# Designing a minibinder against a MarR family regulator

A tyrosine on a β-strand marks this site on a bacterial MarR family transcriptional regulator. To one side lies the end of a helix bearing asparagine, leucine and alanine. To the other lies a stretch of helix and loop with lysine, valine, serine and aspartate.

Target sequence: MKQMNELRIKRIYLSPEKDDGYRLLIDRLWPRGISKVKASLDEWDKTVAPSTVLRKWFGHEDEKFAEFERKYCSELDNNPDAAQFAQHVKNLLNASNVTLLYGAKNETCNQAVVLKAWILSK

Starting binder, 70 residues: SSNELFAMLIRLKIPIKKMIYEIVAKLQKRAIKKNKKKSKKEIEKEFDRILDFLLKIVDRIIERLSKLIQ

The predicted pose of the binder on its target:
């Protein structure tokens, strides 16, 4: 039987909902303009965020997204914390939905899209 | 199994933390509305500290339960 819990991504600025399940922030830096009370997090994991160098190089330039994806996947493949994070998310999915939260404005060209796909490939 | 135990503890933790966030949010709004001497920012900082403390207590309780029943 297939598991009914889902791994989702969501901008942190959208209102929390019950079916978000386990709410997990994956930005390196705290997103601007949102309080801890409003964020309503279950966990914040900075270790799987893109490196500062990679984030600054990307600069939210959509044209760079394909190369960003390749570089970020390389960082994740070489990061022992990312392997542990992927297993942690799979364990959480046995209990609830898991929603990876991010601050980036572009909902299709951001690190959460890449991280979700990377976790599911494992 | 340990996977089932982990899932049970997570299912316990999520609603407890959600309830804490909800209660703290309501109390913060009330404090901001009634307080005449402290700024909104000062009150928000006080409630952030209270929130962090409560969430850490929940984490420790869940951790202790995990150790007792593994």
């Amino acid at each position: 039987m297939k598991q009914m819990n889902e791994l989702r991504i969501k901008r942190i600025y959208l209102s929390p909902e019950k079916d978000d399940g386990y709410r997990l922030l994956i930005d390196r830096l705290w997103p601007r303009g949102i309080s801890k009370v409003k964020a309503s997090l279950d966990e914040w994991d900075k270790t799987v965020a893109p490196s500062t160098v990679l984030r600054k190089w990307f600069g939210h330039e959509d044209e760079k997204f394909a190369e960003f994806e390749r570089k970020y996947c390389s960082e994740l493949d070489n990061n022992p914390d990312a392997a542990q994070f992927a297993q942690h998310v799979k364990n959480l999915l046995n209990a609830s939905n898991v929603t990876l939260l991010y601050g980036a404005k572009n909902e299709t060209c951001n690190q959460a899209v890449v991280l979700k796909a990377w976790i599911l490939s494992k | 199994s340990s996977n089932e135990l982990f899932a049970m503890l997570i299912r316990l933790k999520i609603p407890i933390k959600k309830m804490i966030y909800e209660i703290v949010a309501k109390l913060q709004k009330r404090a901001i509305k009634k307080n005449k001497k402290k700024s909104k920012k000062e009150i928000e900082k006080e409630f952030d500290r209270i929130l962090d403390f409560l969430l850490k207590i929940v984490d420790r309780i869940i951790e202790r339960l995990s150790k007792l029943i593994q």

Every structure here is predicted, and every effect comes from comparing computed interfaces, not from measurement.

The binder's first helix runs past the target's Tyr22, from Asn91 and Leu92 to Ser40 and Leu41. Its second helix meets the target's Lys36 and Val37. All substitutions are in the binder, and each variant is built on and compared with the template, the best design up to that point.

## K18W

The binder's Lys18, in the first helix, has no lasting contact with the target. K18W is expected to improve binding, and the variant becomes the template. The tryptophan lies against the target's Pro16, Glu17 and Lys18. Its broad ring probably covers the proline and the nonpolar stems of the charged residues, a surface the flexible lysine leaves unused.

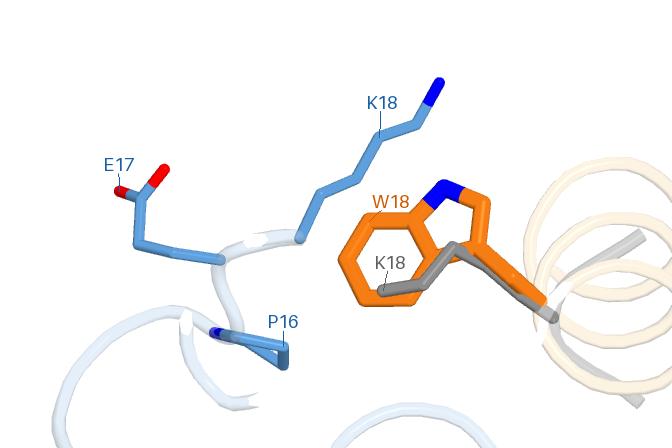
K18W beside the target's Pro16, Glu17 and Lys18, with the old side chain gray, the new one orange and target residues blue. The close-ups each come from a single predicted structure, whose polar contacts are dashed; some don't hold up in repeat predictions, and the text doesn't count them.

## Y21Q

One turn along, the binder's Tyr21 rests against the target's Val37, Ser40 and Leu41 and hydrogen-bonds to the Leu41 backbone. Carrying Y21Q, the binder is predicted to attach far less firmly, so the template stands. Glutamine makes only a hydrogen bond to the target's Ser40, and the binder's Leu51 loses the target's Lys36. A new salt bridge from the binder's Lys17 to the target's Asp42 apparently cannot repay the lost packing.

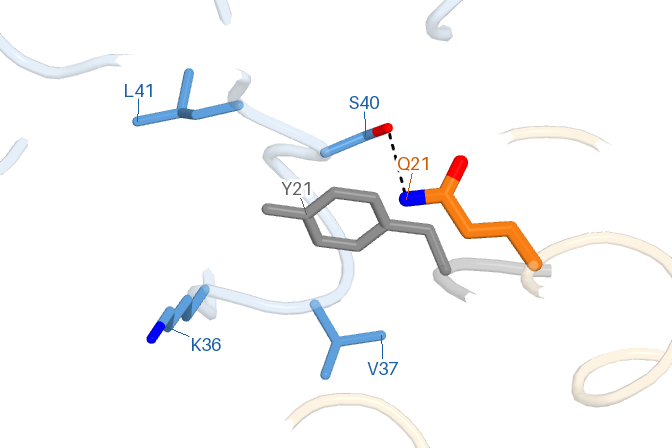
Y21Q with the target's Lys36, Val37, Ser40 and Leu41.

## L51F

In the second helix, the binder's Leu51 touches the target's Lys36 and Val37. Carrying L51F, the binder forms a stronger modelled interaction than the template, and the substitution is kept. Phenylalanine holds both contacts and reaches the target's Ser40, suggesting that the larger ring fills this spot better. The first helix adjusts too: Tyr21 lets go of the target's Leu41, while Ile14 gains the target's Gly21.

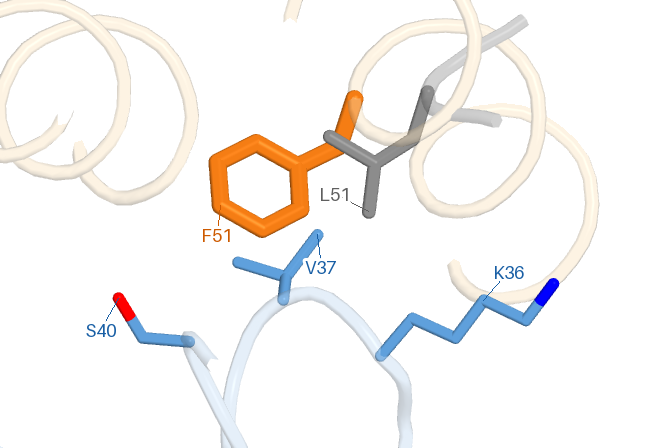
L51F with the target's Lys36, Val37 and Ser40.

## F6I

Near the start of the first helix, the binder's Phe6 leans on the target's Asn91 and Leu92. In the F6I variant, the predicted interaction is weakened, and phenylalanine stays. Isoleucine finds no stable contact, and the binder's Ile10 slips off the target's Tyr22. The branched side chain is likely too short to replace the ring.

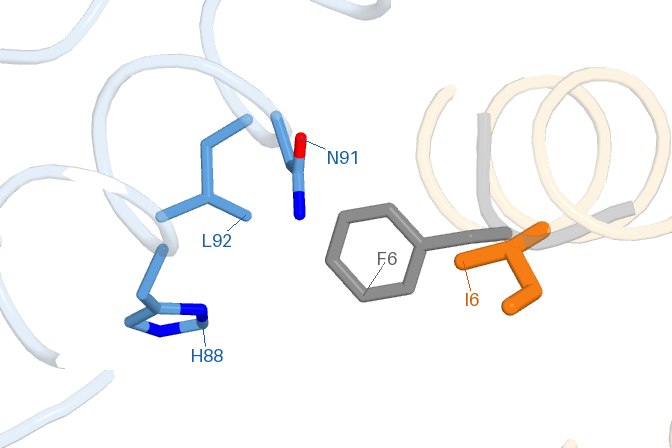
F6I with the target's His88, Asn91 and Leu92.

## K17H

The binder's Lys17 forms a salt bridge with the target's Asp42 and hydrogen-bonds to the side chain and backbone of Ser40, despite the like charge of Arg23 nearby. K17H is expected to weaken binding greatly and is dropped. The variant cannot be placed reliably on the target. Histidine is shorter and mostly uncharged, so it probably cannot sustain this polar network.

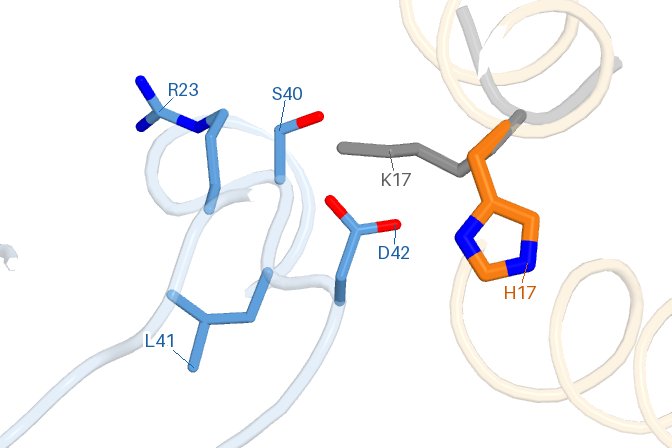
K17H, laid onto the template's pose, with the target's Arg23, Ser40, Leu41 and Asp42.

## F51D

The binder's Phe51 covers the target's Lys36, Val37 and Ser40. Carrying F51D, the binder is predicted to attach much less firmly, and the template is unchanged. No dependable arrangement emerges. Aspartate might seem a good partner for lysine, but it removes the ring and would put a charge against valine, where shedding water is likely costly.

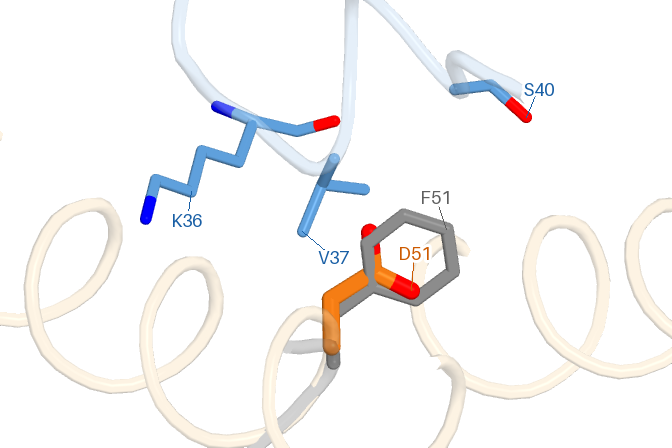
F51D, laid onto the template's pose, with the target's Lys36, Val37 and Ser40.

## Y21I

The binder's Tyr21 now sits against the target's Pro16, Val37 and Ser40. Carrying Y21I, the binder forms a far weaker computed interaction than the template, so tyrosine remains. The binder's position becomes uncertain. Isoleucine has neither the ring nor the hydroxyl, and nonpolar character alone seems insufficient here.

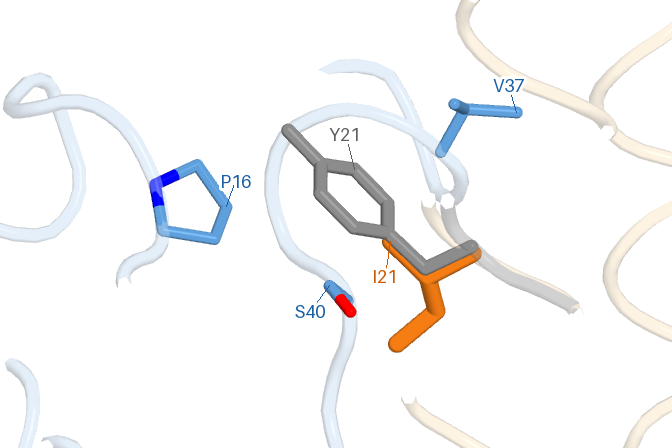
Y21I, laid onto the template's pose, with the target's Pro16, Val37 and Ser40.

## F6L/D48Y

The binder's Phe6 contacts the target's Asn91 and Leu92. In the second helix, Asp48 touches the target's Ser35 and Lys36 and hydrogen-bonds to the backbone of Lys36 and Val37. In the F6L/D48Y variant, the predicted interaction is greatly weakened, and neither change is kept. There is no trustworthy complex to inspect. A small carboxylate is well suited to backbone amides, which tyrosine may be too bulky to approach, but losing the ring at position 6 could also contribute.

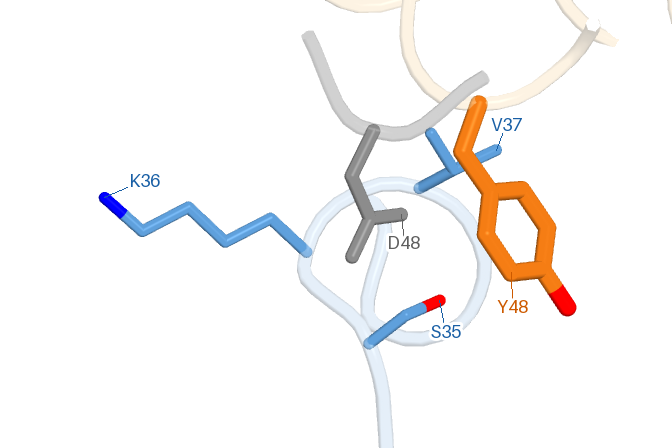
D48Y with the target's Ser35, Lys36 and Val37.

## K13L/D48E

The binder's Lys13 only grazes the target's Asp42, while its Asp48 holds the backbone of the target's Lys36 and Val37. K13L/D48E is expected to weaken binding severely and is set aside. The modelled placement is again unreliable. Glutamate keeps the charge but may overshoot the backbone, and leucine removes a positive charge near the target's Asp42. The two effects cannot be separated.

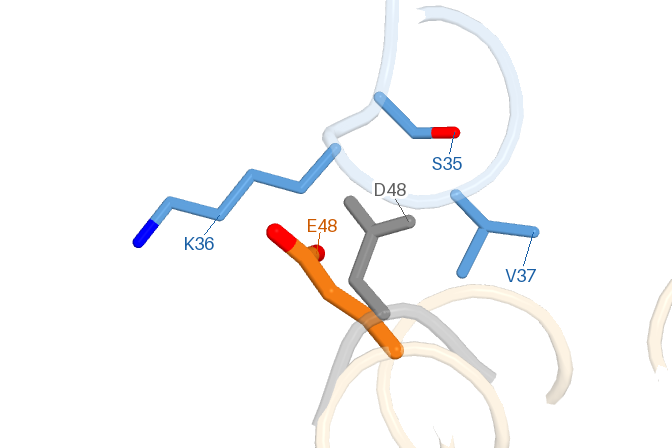
D48E with the target's Ser35, Lys36 and Val37.

## R11E/I14D

The binder's Arg11 hydrogen-bonds to the backbone of the target's Asn94 and touches Ala95, while its Ile14 lies over the target's Gly21 and Tyr22. Carrying R11E/I14D, the binder is predicted to attach far less firmly, and the template holds. No convincing complex forms in the prediction. Glutamate cannot donate a hydrogen bond to a backbone carbonyl, and aspartate would press a charge against an aromatic ring. Either could be responsible.

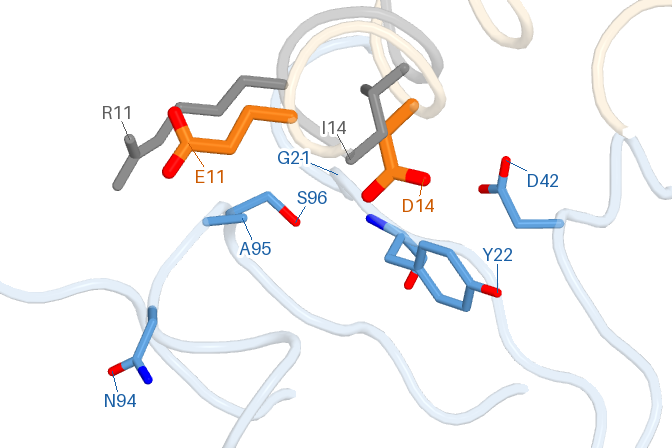
R11E/I14D, laid onto the template's pose, with the target's Gly21, Tyr22, Asp42, Asn94, Ala95 and Ser96.

## A7R/W18D

The binder's Ala7 meets the target's Ala95, and its Trp18 covers the target's Pro16, Glu17 and Lys18. Carrying A7R/W18D, the binder forms a much weaker modelled interaction than the template, so both are discarded. How it would sit is unresolved. Arginine may crowd a close contact, while aspartate gives up the ring and brings a like charge toward the target's Glu17.

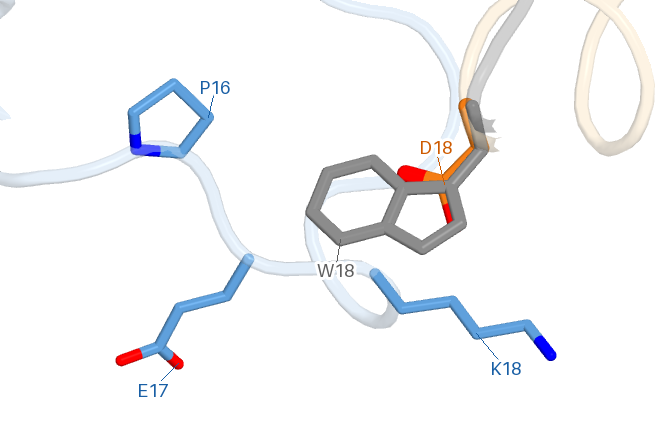
W18D, laid onto the template's pose, with the target's Pro16, Glu17 and Lys18.

## K13R/Y21T

The binder's Lys13 brushes the target's Asp42, and its Tyr21 contacts the target's Pro16, Val37 and Ser40. In the K13R/Y21T variant, the predicted interaction is strengthened, making this the new template. Arginine forms a salt bridge with the target's Asp42, and threonine nestles against Ser40 and hydrogen-bonds to it. The binder's Trp18 also gains the target's Arg23, though Phe51 leaves the target's Ser40.

Neither substitution can be credited alone. Glutamine also bonded to the target's Ser40 yet fared poorly, so that bond is not a sufficient explanation. A compact hydroxyl may fit better, or the arginine may offset the missing ring.

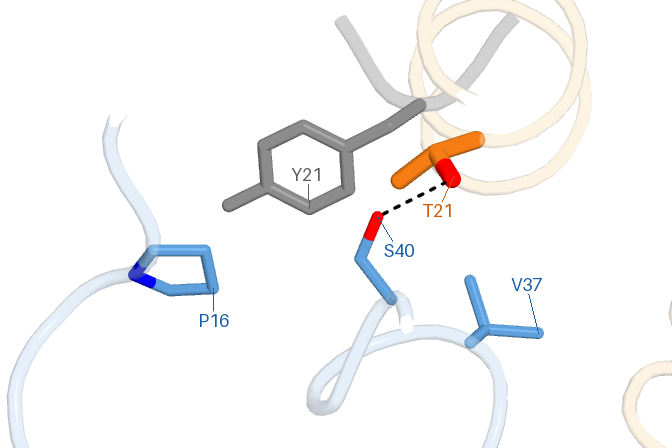
Y21T with the target's Pro16, Val37 and Ser40.

## T21L/D48M

The binder's Thr21 bonds to the target's Ser40, and its Asp48 to the backbone of the target's Lys36 and Val37. T21L/D48M is expected to weaken binding greatly, and the template is retained. The binder has no well-defined placement. Both substitutions replace hydrogen-bonding groups with nonpolar ones, plausibly leaving target partners unsatisfied, though their shares are unknown.

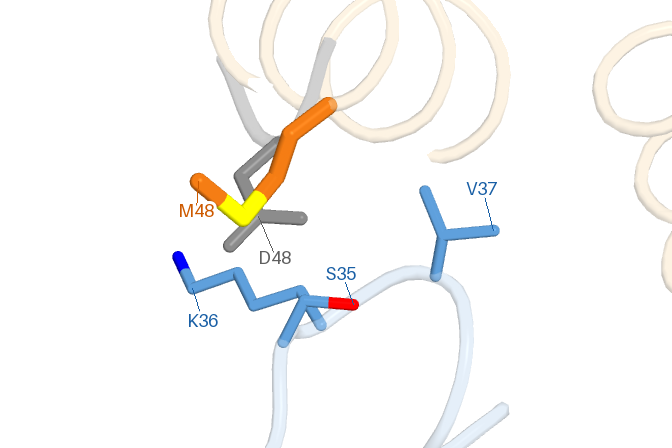
D48M with the target's Ser35, Lys36 and Val37.

## I10G

The binder's Ile10 fits among the target's Tyr22, Leu92 and Ala95. Carrying I10G, the binder is predicted to attach far less firmly, so isoleucine stays. Glycine just skims the target's Ala95, and the binder's Phe6 and Ala7 lose their contacts despite gains farther along the helix. Removing the side chain probably empties a hydrophobic cluster and loosens the helix.

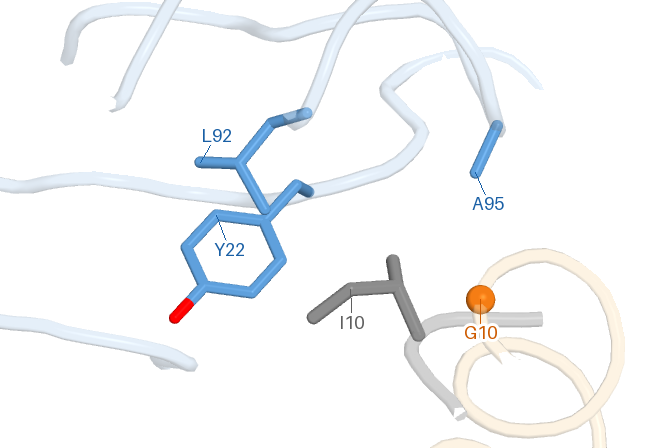
I10G with the target's Tyr22, Leu92 and Ala95.

## F47Y/F51Y

The binder's Phe47 lightly touches the target's Val37, and its Phe51 rests on the target's Lys36 and Val37. Carrying F47Y/F51Y, the binder forms a computed interaction that roughly matches that of the template, which stays in place. Both tyrosines keep the old contacts, suggesting that the rings matter and the hydroxyls add little. The target's Ser40 loses hydrogen bonds to the binder's Lys17 and Thr21 but gains contact with its Trp18.

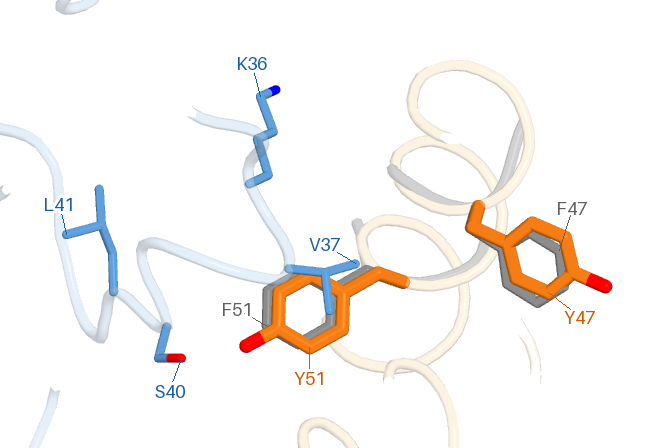
F47Y/F51Y with the target's Lys36, Val37, Ser40 and Leu41.

## I10P

The binder's Ile10 links the target's Tyr22 with Leu92 and Ala95. In the I10P variant, the predicted interaction is greatly weakened, and the change is rejected. Proline keeps no lasting contact, and the binder's Phe6 and Ala7 detach, as with glycine. Both replacements lack isoleucine's reach and are unfavorable within a helix, so packing and backbone shape may both suffer.

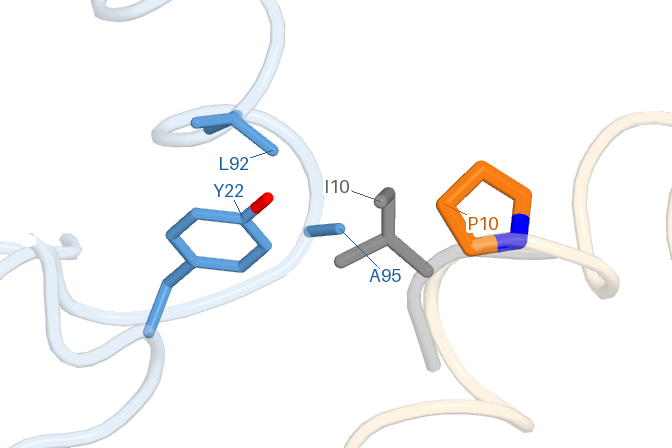
I10P with the target's Tyr22, Leu92 and Ala95.

## F6L/R11V

The binder's Phe6 lies against the target's Asn91 and Leu92, and its Arg11 touches the target's Ala95 and bonds to the backbone of Asn94 and Ala95. F6L/R11V is expected to weaken binding and is not kept. Leucine loses hold of the target, as isoleucine did, and valine touches Ala95 without the hydrogen bonds. The binder's Ala7 and Ile10 also lose the target's Ala95, so the pair seems to loosen this whole end.

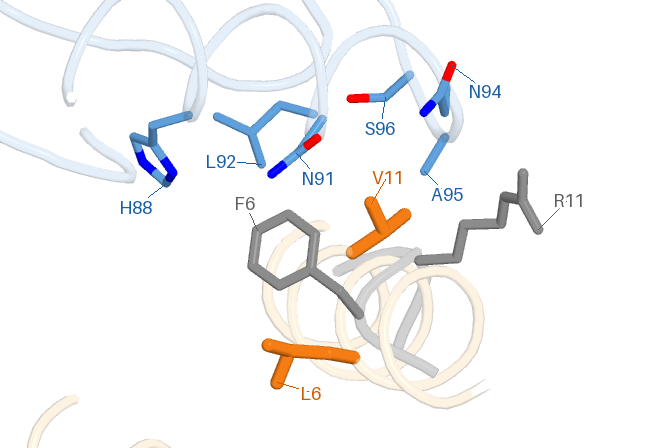
F6L/R11V with the target's His88, Asn91, Leu92, Asn94, Ala95 and Ser96.

## The final design

The best design carries K13R/K18W/Y21T/L51F. Its interface is modelled with confidence, and its predicted binding is far better than that of the start.

Final sequence: SSNELFAMLIRLRIPIKWMITEIVAKLQKRAIKKNKKKSKKEIEKEFDRIFDFLLKIVDRIIERLSKLIQ

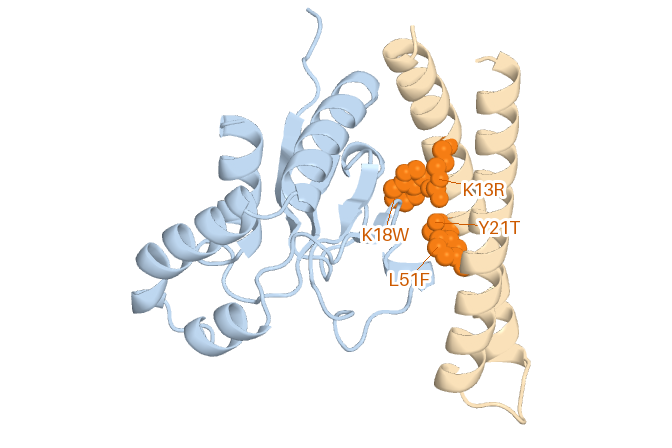
The final complex, with the target pale blue, the binder pale orange and side chains that differ from the start as orange spheres.

## What this target wants

Around the target's Tyr22 and the helix end from Asn91 to Ala95, the predictions favor an aromatic ring at binder position 6 and a substantial hydrophobic side chain at 10. Small Ala7, nonpolar Ile14 and hydrogen-bonding Arg11 complete this patch, though each was changed only in a pair.

Near the target's Ser40 and Asp42, they favor lysine at binder position 17, with arginine at 13 and threonine at 21 taken together. Tryptophan at 18 suits the target's Pro16 to Lys18. Against the target's Lys36 and Val37, they favor an aromatic ring at 51 and aspartate at 48, although the evidence for 48 comes entirely from paired substitutions.

The predictions argue against acidic side chains at the nonpolar contacts, glycine or proline at 10, aliphatic replacements at 6, histidine at 17, and glutamine or purely aliphatic side chains at 21.